# Fitting a helical minibinder to TrmB

A protein surface that mixes aromatic and aliphatic side chains with polar and charged ones sets a binder two tasks. It must cover nonpolar groups closely enough to displace water, and it must leave polar groups either hydrated or paired. The site considered here, on the transcriptional regulator TrmB from Halobacteria, is such a surface.

The target sequence, which may represent a single domain: MSELFYVVDVGDPSETETRQLYQNTSEEVSVITNSFAYFDDVRPAVEDALERGIDISVLFLDPRLLPEAKAAVQVEIVDELASAYSQIDYRFSETVLPWRGTFIDPSMDYDSGKAIFLVEETDVPNHRRQAAITENGSFVAGMKQYFDLIWEYKSLVDRPSR

The starting binder, 91 residues long: HEEEEEENRRLIQQLQAVIMRLAVILDKAKQEYEEEKKKNDDDDDDDDDERDSRQLEVIIKLIMVMLDNAQQHLEQVEEEVEERKKKKKKQ

Computed backbone of the complex, before any changes:
Amino acid sequence: MSELFYVVDVGDPSETETRQLYQNTSEEVSVITNSFAYFDDVRPAVEDALERGIDISVLFLDPRLLPEAKAAVQVEIVDELASAYSQIDYRFSETVLPWRGTFIDPSMDYDSGKAIFLVEETDVPNHRRQAAITENGSFVAGMKQYFDLIWEYKSLVDRPSR
Amino acid sequence: HEEEEEENRRLIQQLQAVIMRLAVILDKAKQEYEEEKKKNDDDDDDDDDERDSRQLEVIIKLIMVMLDNAQQHLEQVEEEVEERKKKKKKQ
């Protein structure tokens, strides 16, 4: 169990691990994010994955549920995805999800896939937060199943204005 | 509408499954944490053992927060379903 989970600090360490997920994926990437503010830090890895034909899906948080500053960052990223990265599918979750992060290549046999994830920690500033990385296939498959249900039933295709 | 009710039931079921998976993983992580503490008590000042125990503590904390968030989300969905049922009965 613990050998399948390990911890990195949020920031450069977690961005490095996220880039490695894009580099190591063979089928698909799913992203749960508020605003995707770190997109520039992973952009080359995203572009390389798209060139390999990798399916990328991004679940943003509904901007009406974000602080105004984060919603402003989100609209810049969404506009760029729409204009320059039309292969990336994205939607806006109507509800806050229990975690944020990136996961790749889930298996319905529960034996493959990898994820980096973090949670909202009350009264912990972002630079003190930590993320976990896991290769626990059952965990990744559960994340994907939950992602797919929100995507299909509790998300919006068009970004709500506010 | 019956499709909306089915979607909500599936979401509730998936949230319950996520909660169960996290609880199992949390129990295993706690068990491994206690096993690592027993290794340290038995004998060595091994930095690897101390590092593994500290990582397990962080993993346990993150999973506990995920569990709490998922349970809050389930409660919110269940409240939304109950509110819709009350509106239909008042019509």

All structures here are computed, and every verdict on binding comes from a prediction of the interface rather than a measurement. Each variant is made from the best design so far, called the reference, and compared with it. The starting binder is the initial reference, and it has no reliably predicted position on the target.

## 1. Ile25→Tyr/Gln55→Tyr

Q: Ile25 lies in the binder's first helix and Gln55 in its second, and neither has dependable contacts. What happens when both become tyrosine?

A: Computed binding goes down, and the mutations are dropped. The variant has no reliable pose either, so contacts cannot explain the loss, and neither tyrosine can be singled out.

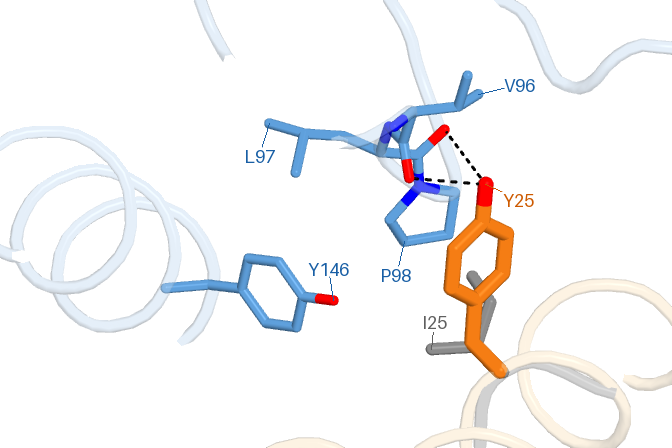
Ile25→Tyr near the target's Pro98 and Tyr146, with the old binder laid onto the new pose; in the close-ups, the old side chain is gray, the new one orange and target residues blue. Here and below, any dashes link polar atoms that lie close in one sampled model; only those that persist from model to model count as bonds in the text.

## 2. Arg10→Met

Q: Arg10, early in the first helix, has no established partner. Does it matter if flexible, uncharged methionine takes its place?

A: The mutation is predicted to be neutral. Removing this charge leaves the binder's placement uncertain, and the reference stands.

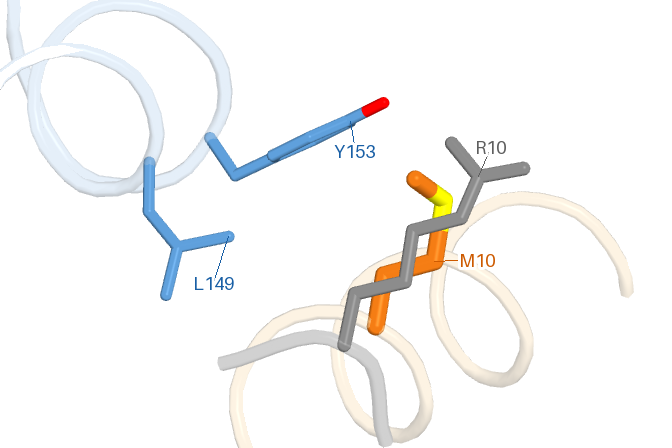
Arg10→Met with the target's Leu149 and Tyr153.

## 3. Arg10→Trp/Leu56→Ser

Q: What if Arg10 becomes a bulky tryptophan while Leu56, in the second helix and also without known contacts, shrinks to a polar serine?

A: Computed binding hardly moves, and the pair is set aside. No trustworthy pose emerges to show whether both mutations are harmless or one offsets the other.

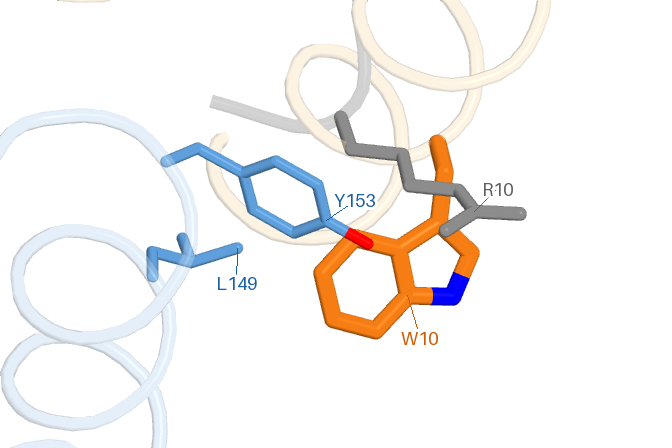
Arg10→Trp with the target's Leu149 and Tyr153.

## 4. Leu22→Ala

Q: Leu22 sits midway along the first helix, its partners unknown. What follows from trimming it to alanine?

A: Neither a gain nor a loss is predicted, and leucine stays. With the binder still unplaced, this says little about what the position could contribute to a formed interface.

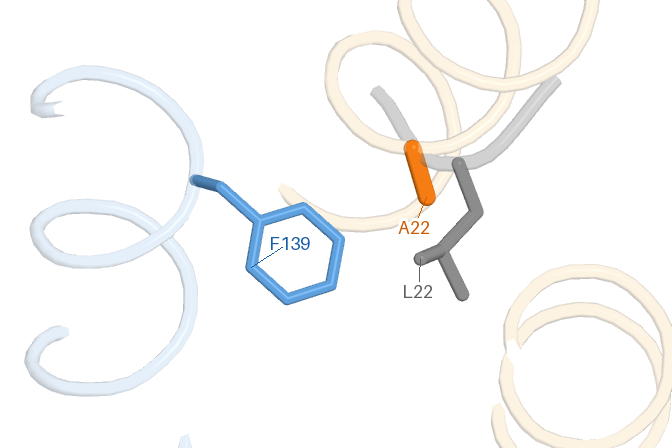
Leu22→Ala with the target's Phe139.

## 5. Asn8→Asp

Q: Asn8, near the start of the first helix, cannot be assigned a contact. How does aspartate, similar in shape but negatively charged, compare?

A: It is predicted to be neutral and is not kept. The pose remains unresolved, with no evidence that the charge finds a partner.

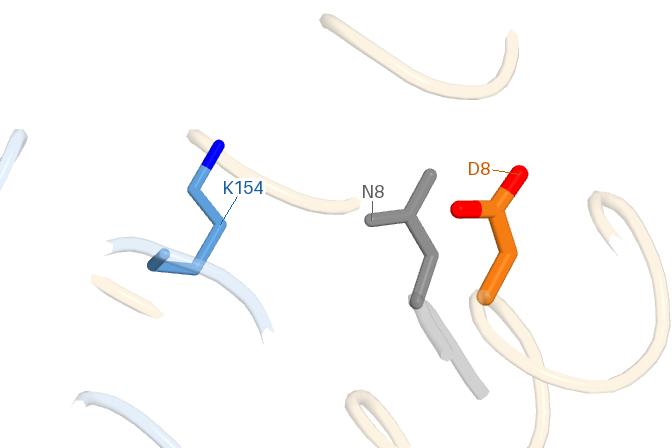
Asn8→Asp with the target's Lys154.

## 6. Asn8→Gln

Q: Suppose the same asparagine keeps its amide but grows by one methylene. What does the extra reach do?

A: Computed binding stays about level, so the reference is unchanged. Like aspartate, glutamine leaves the binder without a dependable position.

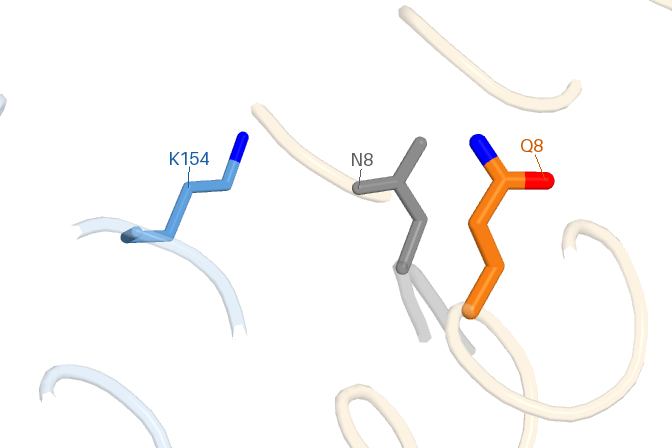
Asn8→Gln with the target's Lys154.

## 7. Arg21→Met

Q: Arg21, in the middle of the first helix, has no reliable contacts so far. What is the effect of a long side chain without its charge?

A: Little change in binding is predicted, and arginine remains. The complex is again too uncertain for a structural explanation.

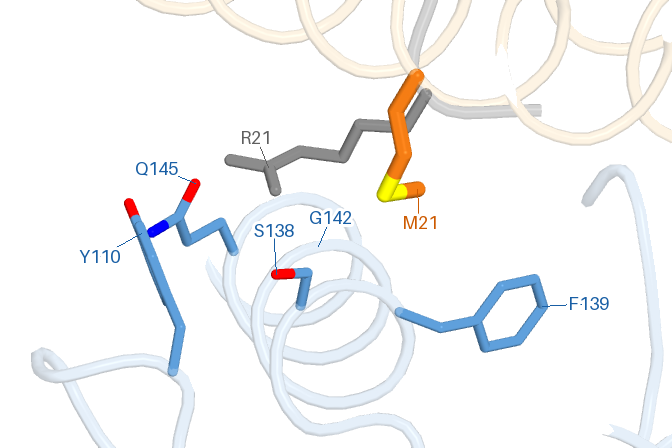
Arg21→Met with the target's Tyr110, Ser138 and Phe139.

## 8. Met66→Ile

Q: Met66, in the second helix, likewise has no defined partners. What comes of exchanging one hydrophobic side chain for a shorter, branched one?

A: The mutation is predicted to strengthen binding, and this variant becomes the reference. The binder now adopts a credible pose, with Ile66 against the target's Trp99, Phe117 and Val119. Isoleucine has fewer conformations than methionine, so it may fill this nonpolar patch with less loss of freedom.

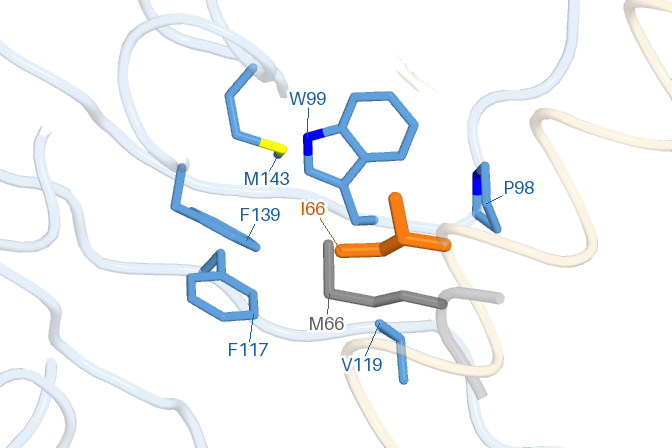
Met66→Ile with the target's Trp99, Phe117 and Val119.

## 9. Glu32→Gln

Q: Glu32, late in the first helix, lies against the target's Met1 and Ser2, hydrogen bonding to the backbone of both and to the serine side chain. How does its uncharged counterpart fare?

A: The result is a predicted loss, and the pose becomes unreliable again. A carboxylate accepts hydrogen bonds at both oxygens, whereas an amide turns one of those sites into a donor. The target's amino-terminal end probably suits the charged acceptor better. Glu32 is retained.

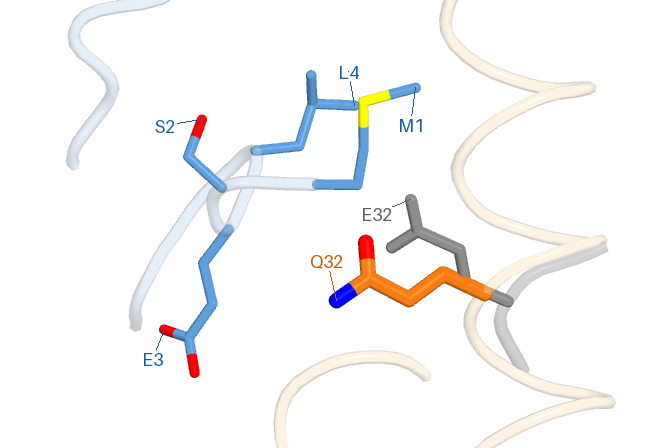
Glu32→Gln with the target's Met1, Ser2 and Glu3.

## 10. Leu11→Phe

Q: Leu11, in the first helix, rests on the target's Leu149. What does an aromatic ring do here?

A: Computed binding rises by a large margin, making this the new reference. Phe11 keeps the contact with the target's Leu149 and extends to its Ile150, Tyr153 and Lys154. The broad ring probably covers nonpolar surface that leucine leaves exposed.

Elsewhere, the binder's Ile66 reaches the target's Pro98, the binder's Leu15 leaves the target's Leu149, and the binder's Asn69 loses a hydrogen bond to the target's Tyr146. The new packing appears to outweigh these losses.

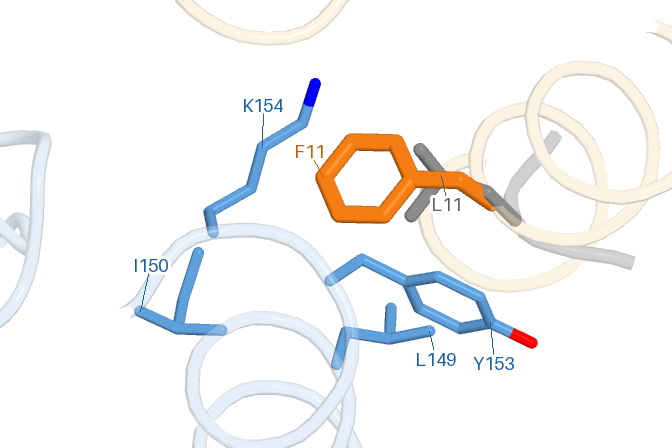
Leu11→Phe with the target's Leu149, Ile150, Tyr153 and Lys154.

## 11. Val18→Ile

Q: Val18, in the first helix, meets the target's helical residues Gln145 and Tyr146. What difference does one more carbon make?

A: It is predicted to weaken binding, so valine stays. Ile18 touches the same partners, while the binder's Ile63 gains the target's Phe139 and the binder's Leu62 loses the target's Val119. The extra bulk may nudge an already snug fit, although the contacts give no clear cause.

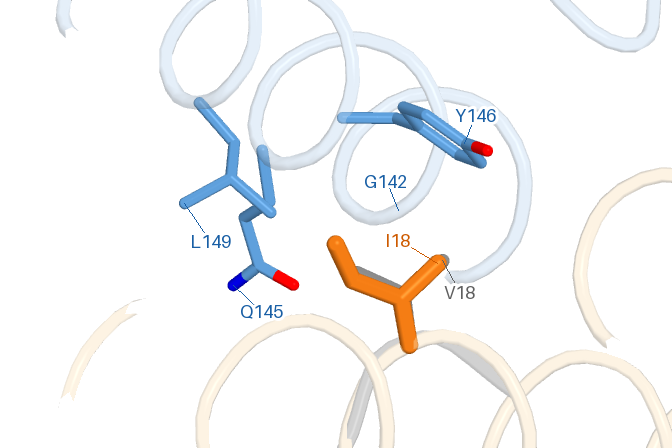
Val18→Ile with the target's Gln145 and Tyr146.

## 12. Arg10→Ile/Leu22→Phe

Q: In the first helix, Arg10 only grazes the target's Tyr153, and Leu22 contacts the target's Phe139. How does the design respond to isoleucine and phenylalanine in their places?

A: The pair brings a predicted gain, and both mutations are carried forward. Ile10 still only brushes Tyr153, whereas Phe22 spreads across the target's Trp99, Phe139, Gly142 and Met143. Glycine's lack of a side chain plausibly leaves room for the ring. That makes Phe22 the likelier contributor, but no variant isolates it.

In the second helix, Ile63 gains the target's Phe139, Asn69 hydrogen bonds to the backbone of the target's Pro98, and Leu62 loses the target's Val119.

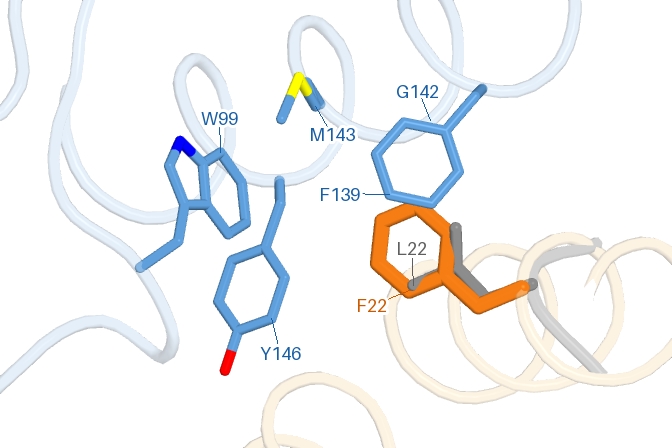
Leu22→Phe with the target's Trp99, Phe139, Gly142 and Met143.

## 13. Ala29→Glu

Q: Ala29, in the first helix, makes only glancing contact with the target's Met1. What happens with a longer, acidic side chain?

A: The change is predicted to be neutral and is not adopted. Glu29 reaches the target's Phe5, but the binder's Glu32 loses its hydrogen bond to the backbone of the target's Met1. The two effects may roughly cancel.

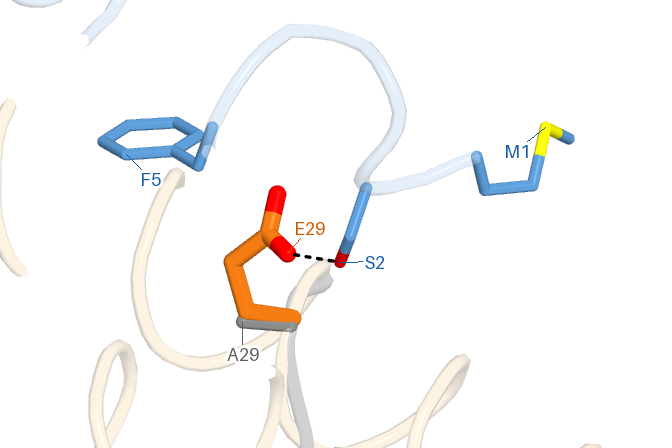
Ala29→Glu with the target's Met1, Ser2 and Phe5.

## 14. Ala70→Asn

Q: Ala70, in the second helix, sits against the target's Tyr146. How does a polar amide behave in this spot?

A: It is predicted to be deleterious, and alanine is kept. Asn70 only skims the target's Pro98 and Tyr146. The neighbouring binder residue Asn69 loses its hydrogen bond to the Pro98 backbone, although the binder's Leu62 regains the target's Val119. An amide beside these rings may give up water without finding a replacement partner.

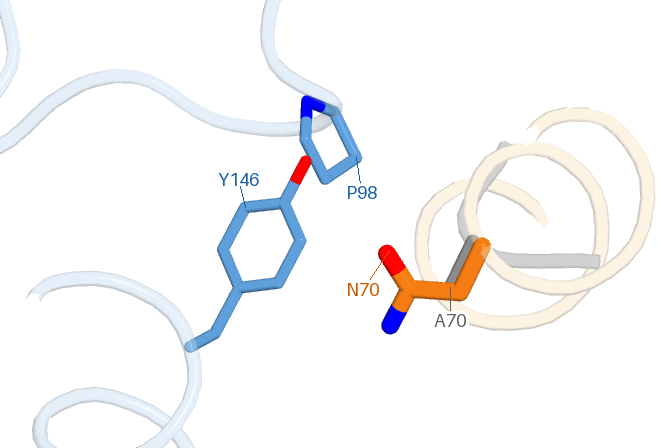
Ala70→Asn with the target's Pro98 and Tyr146.

## 15. Val65→Ile

Q: Val65, in the second helix, touches the target's Val119. What does lengthening this valine do?

A: Computed binding is essentially unchanged, and the reference holds. Ile65 contacts the same target residue, and the binder's Val18 picks up the target's Gly142. The added carbon seems to be accommodated without covering much useful surface.

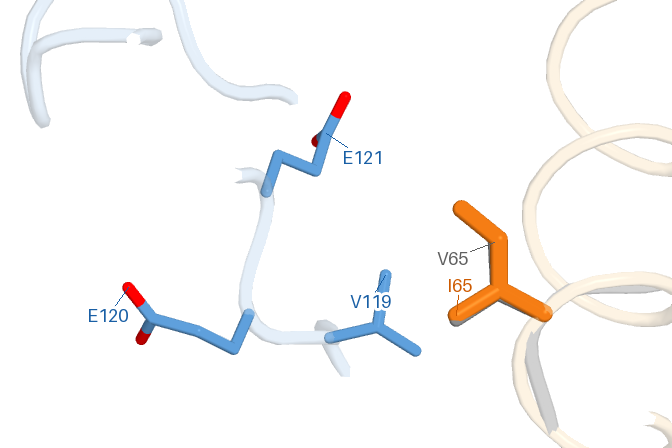
Val65→Ile with the target's Val119, Glu120 and Glu121.

## 16. Arg21→Leu

Q: Arg21 now lies along the target's Tyr110 and Ser138 and hydrogen bonds to the serine. What is the outcome with leucine?

A: Computed binding goes down, so arginine stays. Leu21 still touches Ser138 but loses both the hydrogen bond and the Tyr110 contact, and a new contact between the binder's Val18 and the target's Gly142 evidently does not compensate. Either loss could matter. The earlier neutral result with methionine offers no guidance, because that binder had no settled pose.

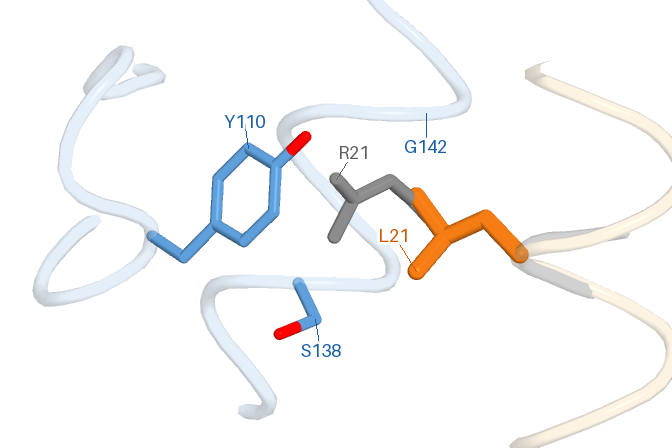
Arg21→Leu with the target's Tyr110, Ser138 and Gly142.

## 17. Arg21→Ile/Ala70→Leu

Q: Consider again Arg21, beside the target's Tyr110 and Ser138, and Ala70, against the target's Tyr146. What if both become branched hydrocarbons?

A: Together they are predicted to be neutral, and neither is kept. Ile21 lacks the hydrogen bond but retains Tyr110 and adds the target's Gly142, while Leu70 contacts the target's Pro98 and Tyr146. Holding on to Tyr110 may distinguish isoleucine from leucine at position 21, or Leu70 may be masking a loss.

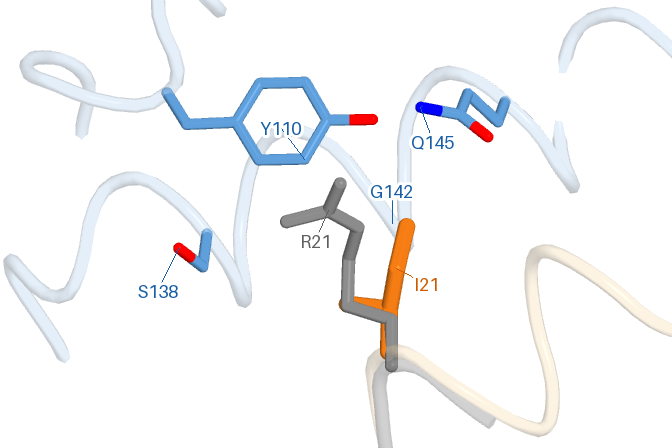
Arg21→Ile with the target's Tyr110, Ser138 and Gly142.

## 18. Ala70→Leu

Q: With Arg21 left in place, what does leucine do on its own where Ala70 meets the target's Tyr146?

A: Again, no appreciable change in binding is predicted, and the reference stands. Leu70 touches the target's Pro98 and Tyr146 as before. Since leucine fits, asparagine's predicted loss more likely reflects polarity than size. Leu70 also seems unlikely to mask a penalty in the previous variant, suggesting that position 21 can do without its hydrogen bond.

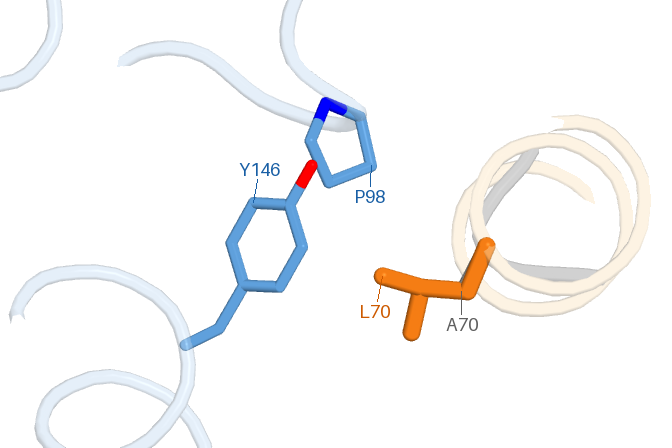
Ala70→Leu with the target's Pro98 and Tyr146.

## What TrmB asks of a binder

The best design is variant 12, which carries Arg10→Ile/Leu11→Phe/Leu22→Phe/Met66→Ile. It has a confidently modelled interface and a large predicted gain in binding over the starting design.

Its sequence: HEEEEEENRIFIQQLQAVIMRFAVILDKAKQEYEEEKKKNDDDDDDDDDERDSRQLEVIIKLIMVILDNAQQHLEQVEEEVEERKKKKKKQ

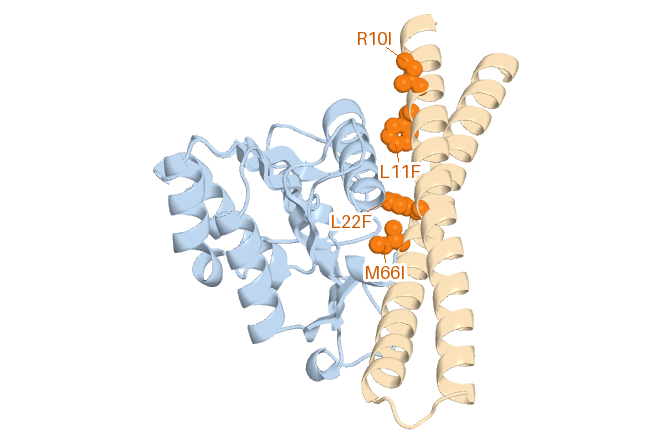
The final complex, with the target pale blue, the binder pale orange and the side chains that differ from the start shown as orange spheres.

The predictions favor hydrophobic anchors on both binder helices. Position 11 suits an aromatic ring against the target's Leu149, Ile150, Tyr153 and Lys154. Position 66 suits compact, branched isoleucine against the target's Pro98, Trp99, Phe117 and Val119. Phenylalanine at 22 fits over the target's Phe139 and Gly142, though its predicted benefit is seen only together with Ile10. The binder's Ile25, Ile59 and Ile63 extend this packing around the target's Phe5.

Among the polar contacts, the predictions favor a carboxylate at binder position 32, facing the target's Met1 and Ser2. Position 21 appears to need a side chain that reaches the target's Tyr110, as arginine and isoleucine do. The model also pairs the binder's Lys61 with the target's Glu121 and the binder's His73 with the target's Tyr146, but no variant tests either.

The predictions argue against neutralizing Glu32, enlarging Val18 to isoleucine, placing leucine at 21 or putting a polar amide at 70, where alanine and leucine both serve. Extra bulk at 29, 65 and 70 brings no computed gain. It appears to help where a ring can cover a broad stretch of nonpolar target surface.